Engineer: What is the starting design, and how does it sit? It is a 74-residue minibinder against a MarR family winged helix-turn-helix transcriptional regulator from Rubrobacteraceae.

Target: MKGERTSGGPSGLAYAMRDHSAAVMRLMASLAKRMGLEVSELAALEHVQSGGPMTLGRLARRLSMSAGAVTTLVDRLQAKGYVERRPNPDDRRSSLVAERDGGVEETLRHLGPFIREMREIEARFTEEEREVVLRYLRAVTEATHRHATQGSDPPEGLAIIRESS

Starting binder: SRKKDLLEVIDDVEEAADIFRDAVLEGAPEEEIQKAMNYLINVVKENLKHVDDGFVQAQIIKIYVIEPIAIYLQ

This is the structural model for those sequences.
């Protein structure tokens, strides 16, 4: 008997989500190249731009990187003129990483056509259809968060790569 | 030999992941799915040699290995 055959079932939806993540990764690589950034630098910049000023510790958690790695990455972004460190009014022992003036404009110059197309795609769906999609995505995001807080084991894929050596 | 840039790495790993995904979704025999899985793992392993950025390595492993295989195993 052949394995499970599905078109649009649970496996189809899961692969569609993975395919979207892969497309995002390709877009990030393309944007980073055009902006003269490493992908990790662009990812950090986008977190700061979307989430506002944040500590190095919070940024490290968002990127799943060590504190030392994030410090080096932020130093590079600062040297390239994309971010700056500001005093943290809530904790004198730490600083906030914030985008510098003009950073958003540079990002929007590269992303503007993409953002416009995303809005056009959303407009093709009814409000009811968008509500269903939103409900699904929120549920998956919440479940993913719960599993991210349960353990510290190495990613399964890393184990597979290492054992295949 | 020649170092691939990141977009070339992504092209190669995505092609292998697409073969695996399609085999799973089409309900191919388990033998064919297993062969596609082994191919995907090898392609990723060879292409990671061209990636210096640990953040990027982790994302490639997550997107192209962990997620597709986890979906199949459920």
């Amino acid at each position: 008997m052949k394995g499970e055959r599905t078109s649009g079932g649970p496996s189809g939806l899961a692969y569609a989500m993975r395919d979207h993540s892969a497309a995002v990764m390709r877009l990030m690589a393309s944007l980073a190249k055009r902006m003269g950034l490493e992908v990790s630098e662009l990812a950090a910049l986008e977190h700061v731009q979307s989430g506002g000023p944040m500590t190095l510790g919070r940024l490290a958690r968002r990127l799943s990187m060590s504190a030392g790695a994030v410090t080096t990455l932020v130093d590079r972004l600062q040297a390239k003129g994309y971010v700056e460190r500001r005093p943290n009014p809530d904790d004198r022992r730490s600083s906030l990483v914030a985008e510098r003036d003009g950073g958003v404009e540079e990002t929007l110059r590269h992303l503007g056509p993409f953002i416009r197309e995303m809005r056009e795609i959303e407009a093709r769906f009814t409000e009811e259809e968008r509500e269903v999609v939103l409900r699904y995505l929120r549920a998956v995001t919440e479940a993913t968060h719960r599993h991210a807080t349960q353990g510290s084991d190495p990613p399964e894929g890393l184990a597979i790569i290492r054992e295949s050596s | 030999s020649r170092k691939k840039d990141l977009l070339e790495v992504i092209d190669d790993v995505e092609e292998a992941a697409d073969i695996f995904r399609d085999a799973v979704l089409e309900g191919a025999p388990e033998e064919e799915i297993q062969k596609a899985m082994n191919y995907l793992i090898n392609v990723v392993k060879e292409n990671l040699k061209h990636v210096d950025d640990g953040f990027v390595q982790a994302q490639i492993i997550k997107i192209y290995v962990i997620e597709p295989i986890a979906i199949y195993l459920q």

Analyst: All structures and outcomes here are computed, not measured. The binder's first helix lies along the target from Tyr15 to Ala29, mixing packing with salt bridges. Its second helix meets target Ile160 and Ile161. Its third touches both regions, plus a patch around target Ser40.

Engineer: A colleague expects binder Leu25 to Glu to weaken binding. Does it?

Analyst: No, predicted binding is comparable. Leucine rests against target Tyr15, whereas glutamate only grazes it. Salt bridges rearrange elsewhere, with binder Asp18 reaching target Arg5, which may offset the lost packing. The start remains the working design.

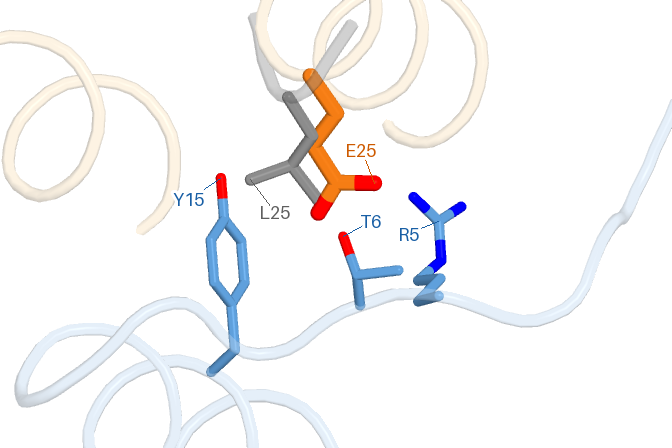
Leu25 to Glu near target Arg5, Thr6 and Tyr15 (blue), with the old side chain (gray) overlaid on the pose of the new one (orange). In every panel, a dashed line is a polar contact in that particular model; the description keeps to bonds found in a majority of the models.

Engineer: Would binder Asp5 to Tyr make binding weaker or stronger?

Analyst: Weaker, the prediction suggests, so aspartate stays. In its loop it forms a salt bridge with target Lys33, which neutral tyrosine cannot make. The new pose is too uncertain to say more.

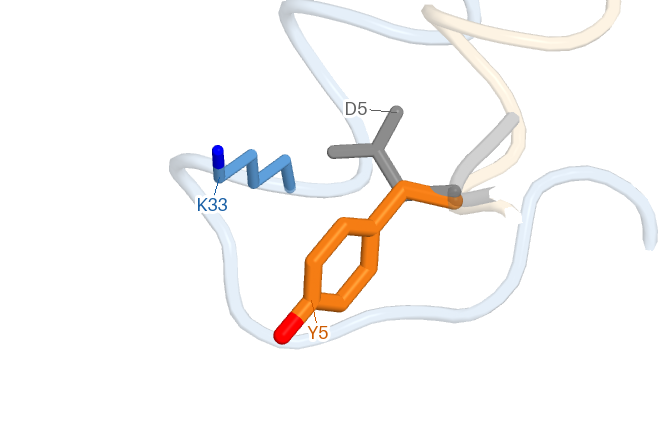
Asp5 to Tyr beside target Lys33.

Engineer: Is binding worse or better with binder Ile66 to Asp?

Analyst: Better, as modelled. This third-helix position keeps its packing against target Pro155 and Gly157 and adds a hydrogen bond to the Gly157 backbone. A target helix begins there, and its exposed backbone amides probably suit a carboxylate. This becomes the working design.

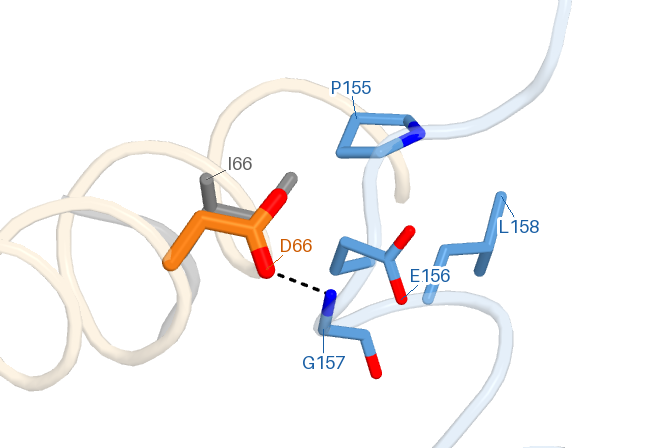
Ile66 to Asp with target Pro155 through Leu158.

Engineer: Does Ile10 to Leu make this a better or a worse binder?

Analyst: A better one in the prediction, and the edit carries forward. Both side chains pack from the first helix against target Met25 and Arg26, while binder Glu14 loses its salt bridge to that arginine. The contacts do not explain the gain, though leucine's shape may fit better.

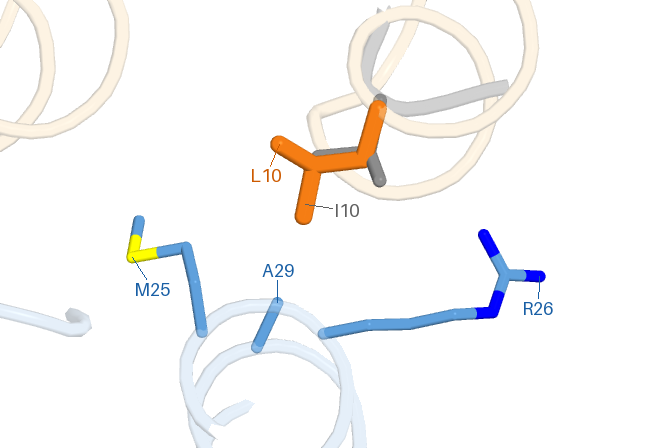
Ile10 to Leu with target Met25, Arg26 and Ala29.

Engineer: Tell me whether binder Lys45 to Arg raises, lowers or preserves binding.

Analyst: It preserves predicted binding. Either residue reaches from the second helix to hydrogen-bond with target Ser164. Arginine gives up packing on target Ile161, but binder Val44 picks it up, perhaps compensating. The working design keeps lysine.

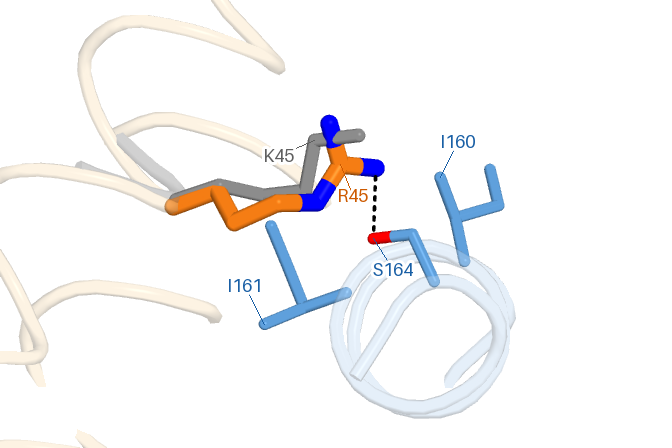
Lys45 to Arg near target Ile160, Ile161 and Ser164.

Engineer: My colleague thinks binder Ile71 to Tyr binds more poorly. Do you agree?

Analyst: Yes, that is the prediction. Isoleucine, late in the third helix, nestles against target Ser11, Ala14 and Tyr15. Tyrosine holds only Ala14, suggesting that its ring fits this surface badly. The edit is dropped.

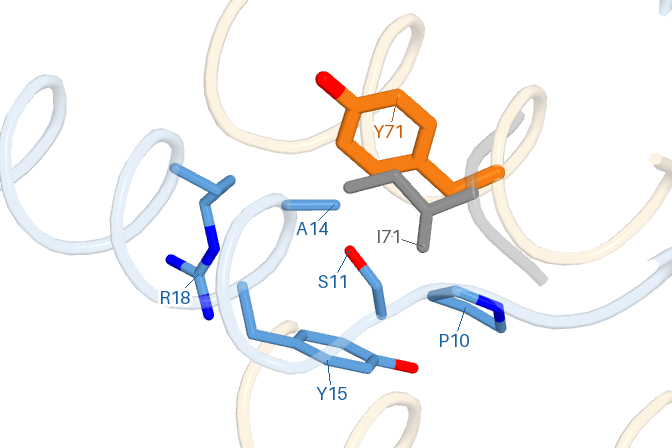
Ile71 to Tyr with target Ser11, Ala14 and Tyr15.

Engineer: Would the design bind more weakly or more strongly with its Val44 changed to Leu?

Analyst: More weakly, by the computation, so valine stays. Leucine turns a glancing contact between the second helix and target Ile161 into real packing, but binder Ile63 loses its backbone hydrogen bond to target Arg18. The extra bulk may shift the neighbouring helix.

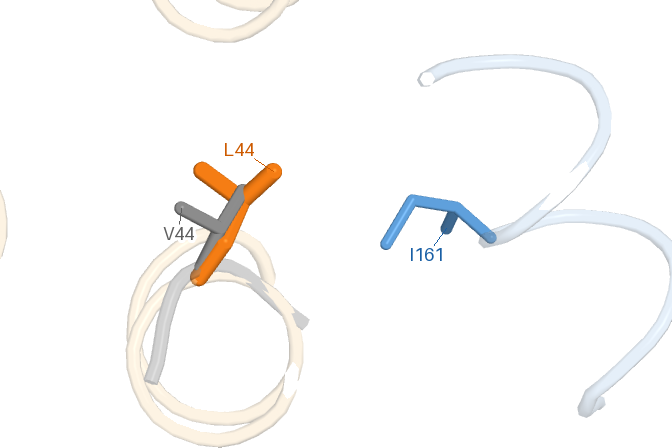
Val44 to Leu beside target Ile161.

Engineer: Is binding worse or better with binder Tyr64 to Ser?

Analyst: Neither; predicted binding is about the same. Tyrosine in the third helix leans on target Ala22, while serine merely brushes target Arg18. Binder Glu14 now packs on that alanine, which may make the ring dispensable. The working design is unchanged.

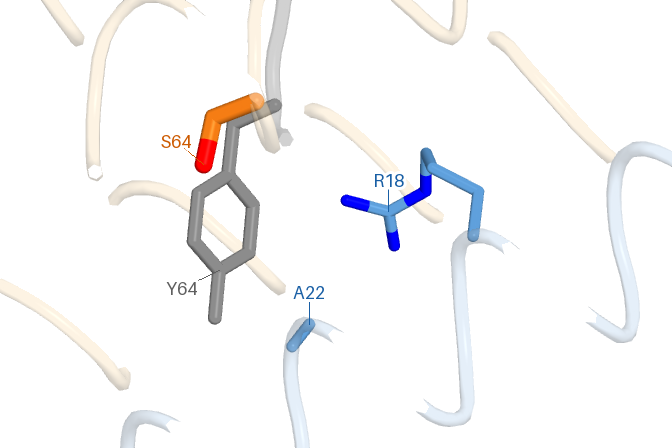
Tyr64 to Ser near target Arg18 and Ala22.

Engineer: How do you assess Ile71 to Phe: a better binder or a worse one?

Analyst: A worse one, as predicted. Phenylalanine finds no lasting contact to replace isoleucine's with target Ser11, Ala14 and Tyr15. Tyrosine's hydroxyl is therefore unlikely to be the whole problem at this position. Isoleucine stays.

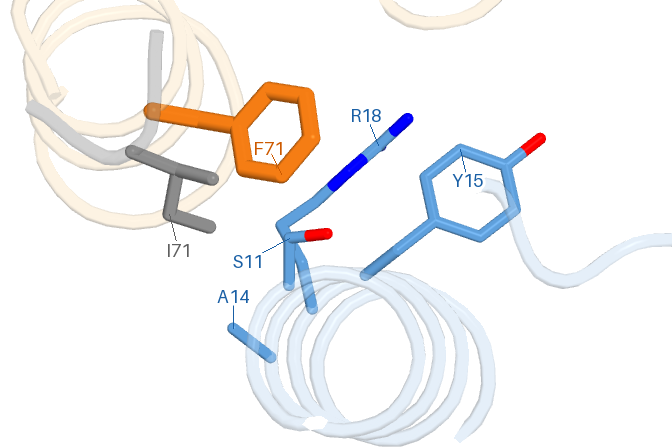
Ile71 to Phe with target Ser11, Ala14 and Tyr15.

Engineer: Does binder Leu10 to Ala raise, lower or preserve binding?

Analyst: It lowers predicted binding sharply. Alanine still touches target Arg26 but no longer reaches Met25. With isoleucine also trailing leucine, the site appears to reward both nonpolar bulk and a particular shape. Leucine is retained.

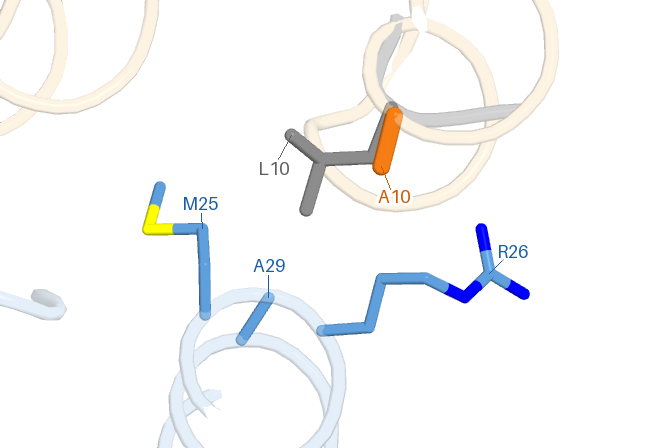
Leu10 to Ala with target Met25, Arg26 and Ala29.

Engineer: My colleague suspects that binder Arg21 to Lys together with Ile41 to Trp weakens binding. Is that so?

Analyst: No, computed binding is comparable. In the first helix, lysine keeps the salt bridge to target Asp19 and the packing on Tyr15. In the second, tryptophan reaches target Arg162 and Ser165, where isoleucine only skims Ile161. However, binder Ile63 and Glu67 lose contacts with target Arg18. Gains and losses may cancel, and neither edit is kept.

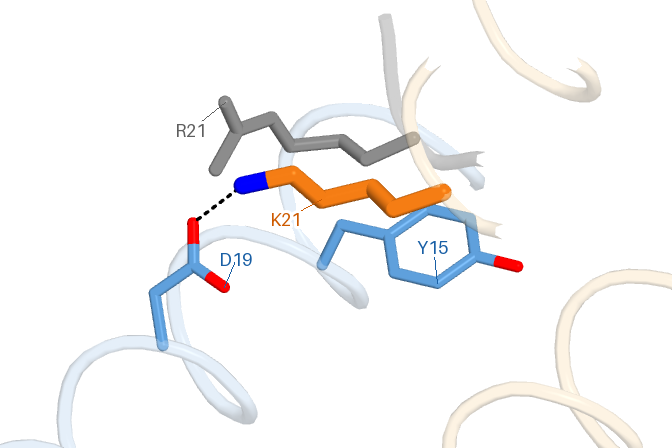
Arg21 to Lys near target Tyr15 and Asp19.

Engineer: Would binding be weaker or stronger with binder Ile71 to Asn?

Analyst: Weaker is the prediction, so the working design stands. Asparagine loses the packing on target Ser11 and Ala14 and scarcely meets Tyr15. Since a small polar residue and both aromatics fall short, the site seems to prefer a compact, nonpolar side chain.

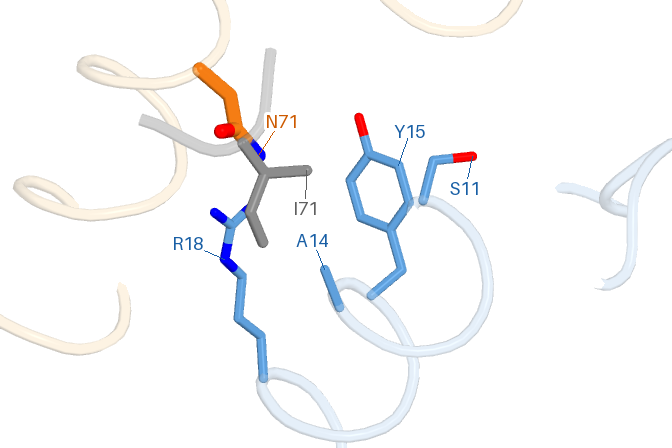
Ile71 to Asn with target Ser11, Ala14 and Tyr15.

Engineer: Is binding worse or better with binder Asp5 to Met?

Analyst: Worse, as modelled. The salt bridge to target Lys33 disappears, and methionine finds no stable partner. Both neutral replacements do worse, which points to the charge as what matters. Aspartate stays.

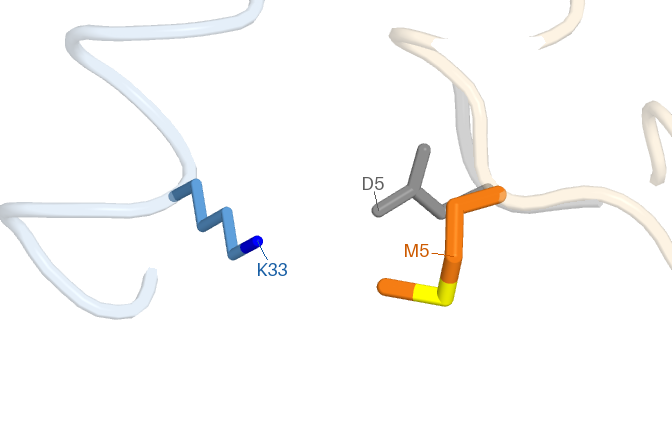
Asp5 to Met beside target Lys33.

Engineer: Do Leu48 to Tyr and Ile63 to Asp together make the binder better or worse?

Analyst: Worse in the prediction, so both are dropped. Tyrosine in the second helix packs on target Leu158 and Ile161, where leucine makes little contact. Aspartate in the third gains a hydrogen bond to target Ser21 but loses isoleucine's packing on Met25. Placing a charge by that nonpolar surface may be costly, though neither edit is tested alone.

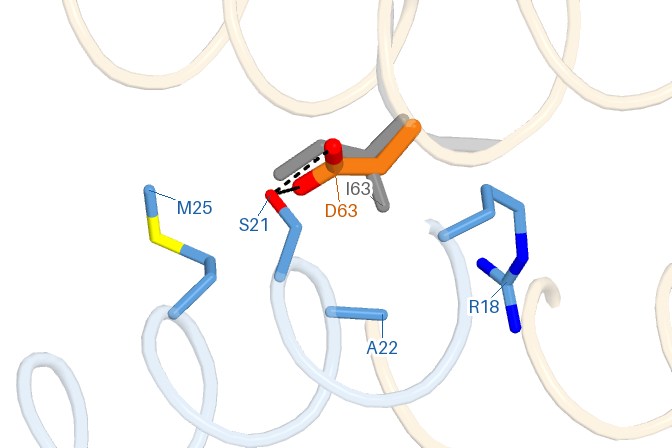
Ile63 to Asp with target Arg18, Ser21, Ala22 and Met25.

Engineer: Say whether binder Leu25 to Gln with Phe55 to Tyr raises, lowers or preserves binding.

Analyst: The pair raises predicted binding. Glutamine in the first helix keeps target Tyr15 but lets go of Ser11. Tyrosine in the third retains target Ser40 and Ala43 and adds Val39, a partly polar patch that may suit a ring bearing a hydroxyl. Nearby, binder Asp53 gains a hydrogen bond to the backbone of target Ser40. The credit cannot be divided, and both edits enter the working design.

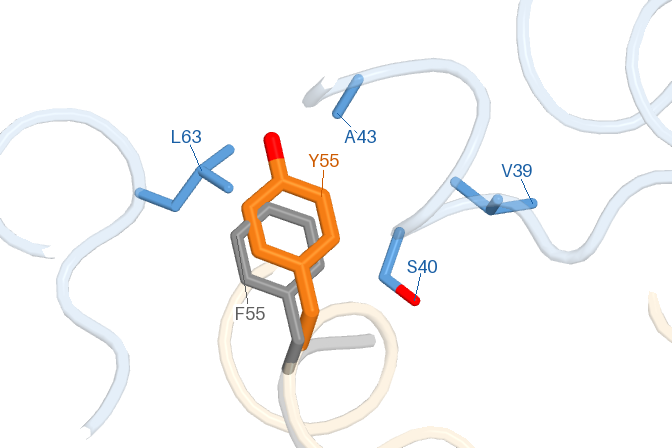
Phe55 to Tyr with target Val39, Ser40, Ala43 and Leu63.

Engineer: Is it true, as my colleague thinks, that binder Glu14 to Asp with Asp53 to Val binds more poorly?

Analyst: Yes, predicted binding is far poorer. The shorter acid in the first helix loses the salt bridge to target Arg18. Valine in the loop packs on target Ser40 and Met65 but forfeits aspartate's hydrogen bonds to Ser40, and binder Tyr55 loses its whole patch. Either edit could be responsible, and neither is kept.

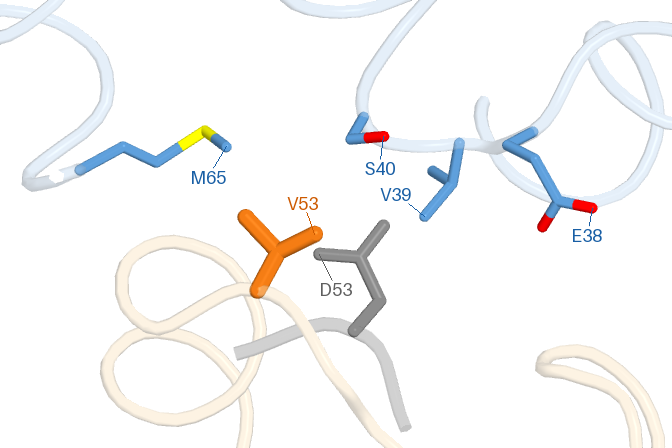
Asp53 to Val with target Glu38, Val39, Ser40 and Met65.

Engineer: Which design ranks best overall?

Analyst: The one carrying binder Ile10 to Leu, Leu25 to Gln, Phe55 to Tyr and Ile66 to Asp. It is predicted to bind far better than the start, and its interface is modelled with confidence.

Final binder: SRKKDLLEVLDDVEEAADIFRDAVQEGAPEEEIQKAMNYLINVVKENLKHVDDGYVQAQIIKIYVDEPIAIYLQ

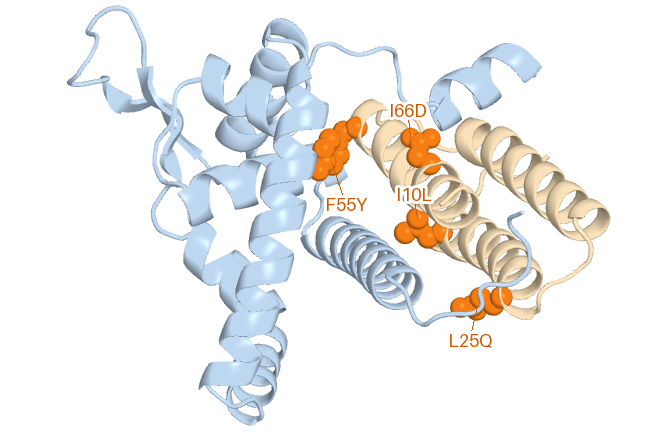
The final complex, with the target pale blue, the binder pale orange and the side chains that differ from the start as orange spheres.

Engineer: What does this target want from a binder?

Analyst: The predictions favor well-fitted aliphatic side chains at two binder positions: leucine at 10, against target Met25 and Arg26, and isoleucine at 71, against target Ala14 and Tyr15. They also favor aspartate at binder 5, pairing with target Lys33, and at binder 66, meeting the backbone of target Gly157.

With less certainty, because the evidence comes from paired edits, they favor binder Ile63 on target Met25, binder Glu14 opposite target Arg18, binder Asp53 and Tyr55 around target Ser40, and binder Gln25 on target Tyr15. The binder tolerates glutamate at 25, arginine at 45 and serine at 64 without predicted gain.

They argue against neutralizing binder position 5, shrinking 10, enlarging 44 to leucine, or putting an aromatic ring or asparagine at 71. Added packing in one place is best judged alongside what the rest of the interface loses.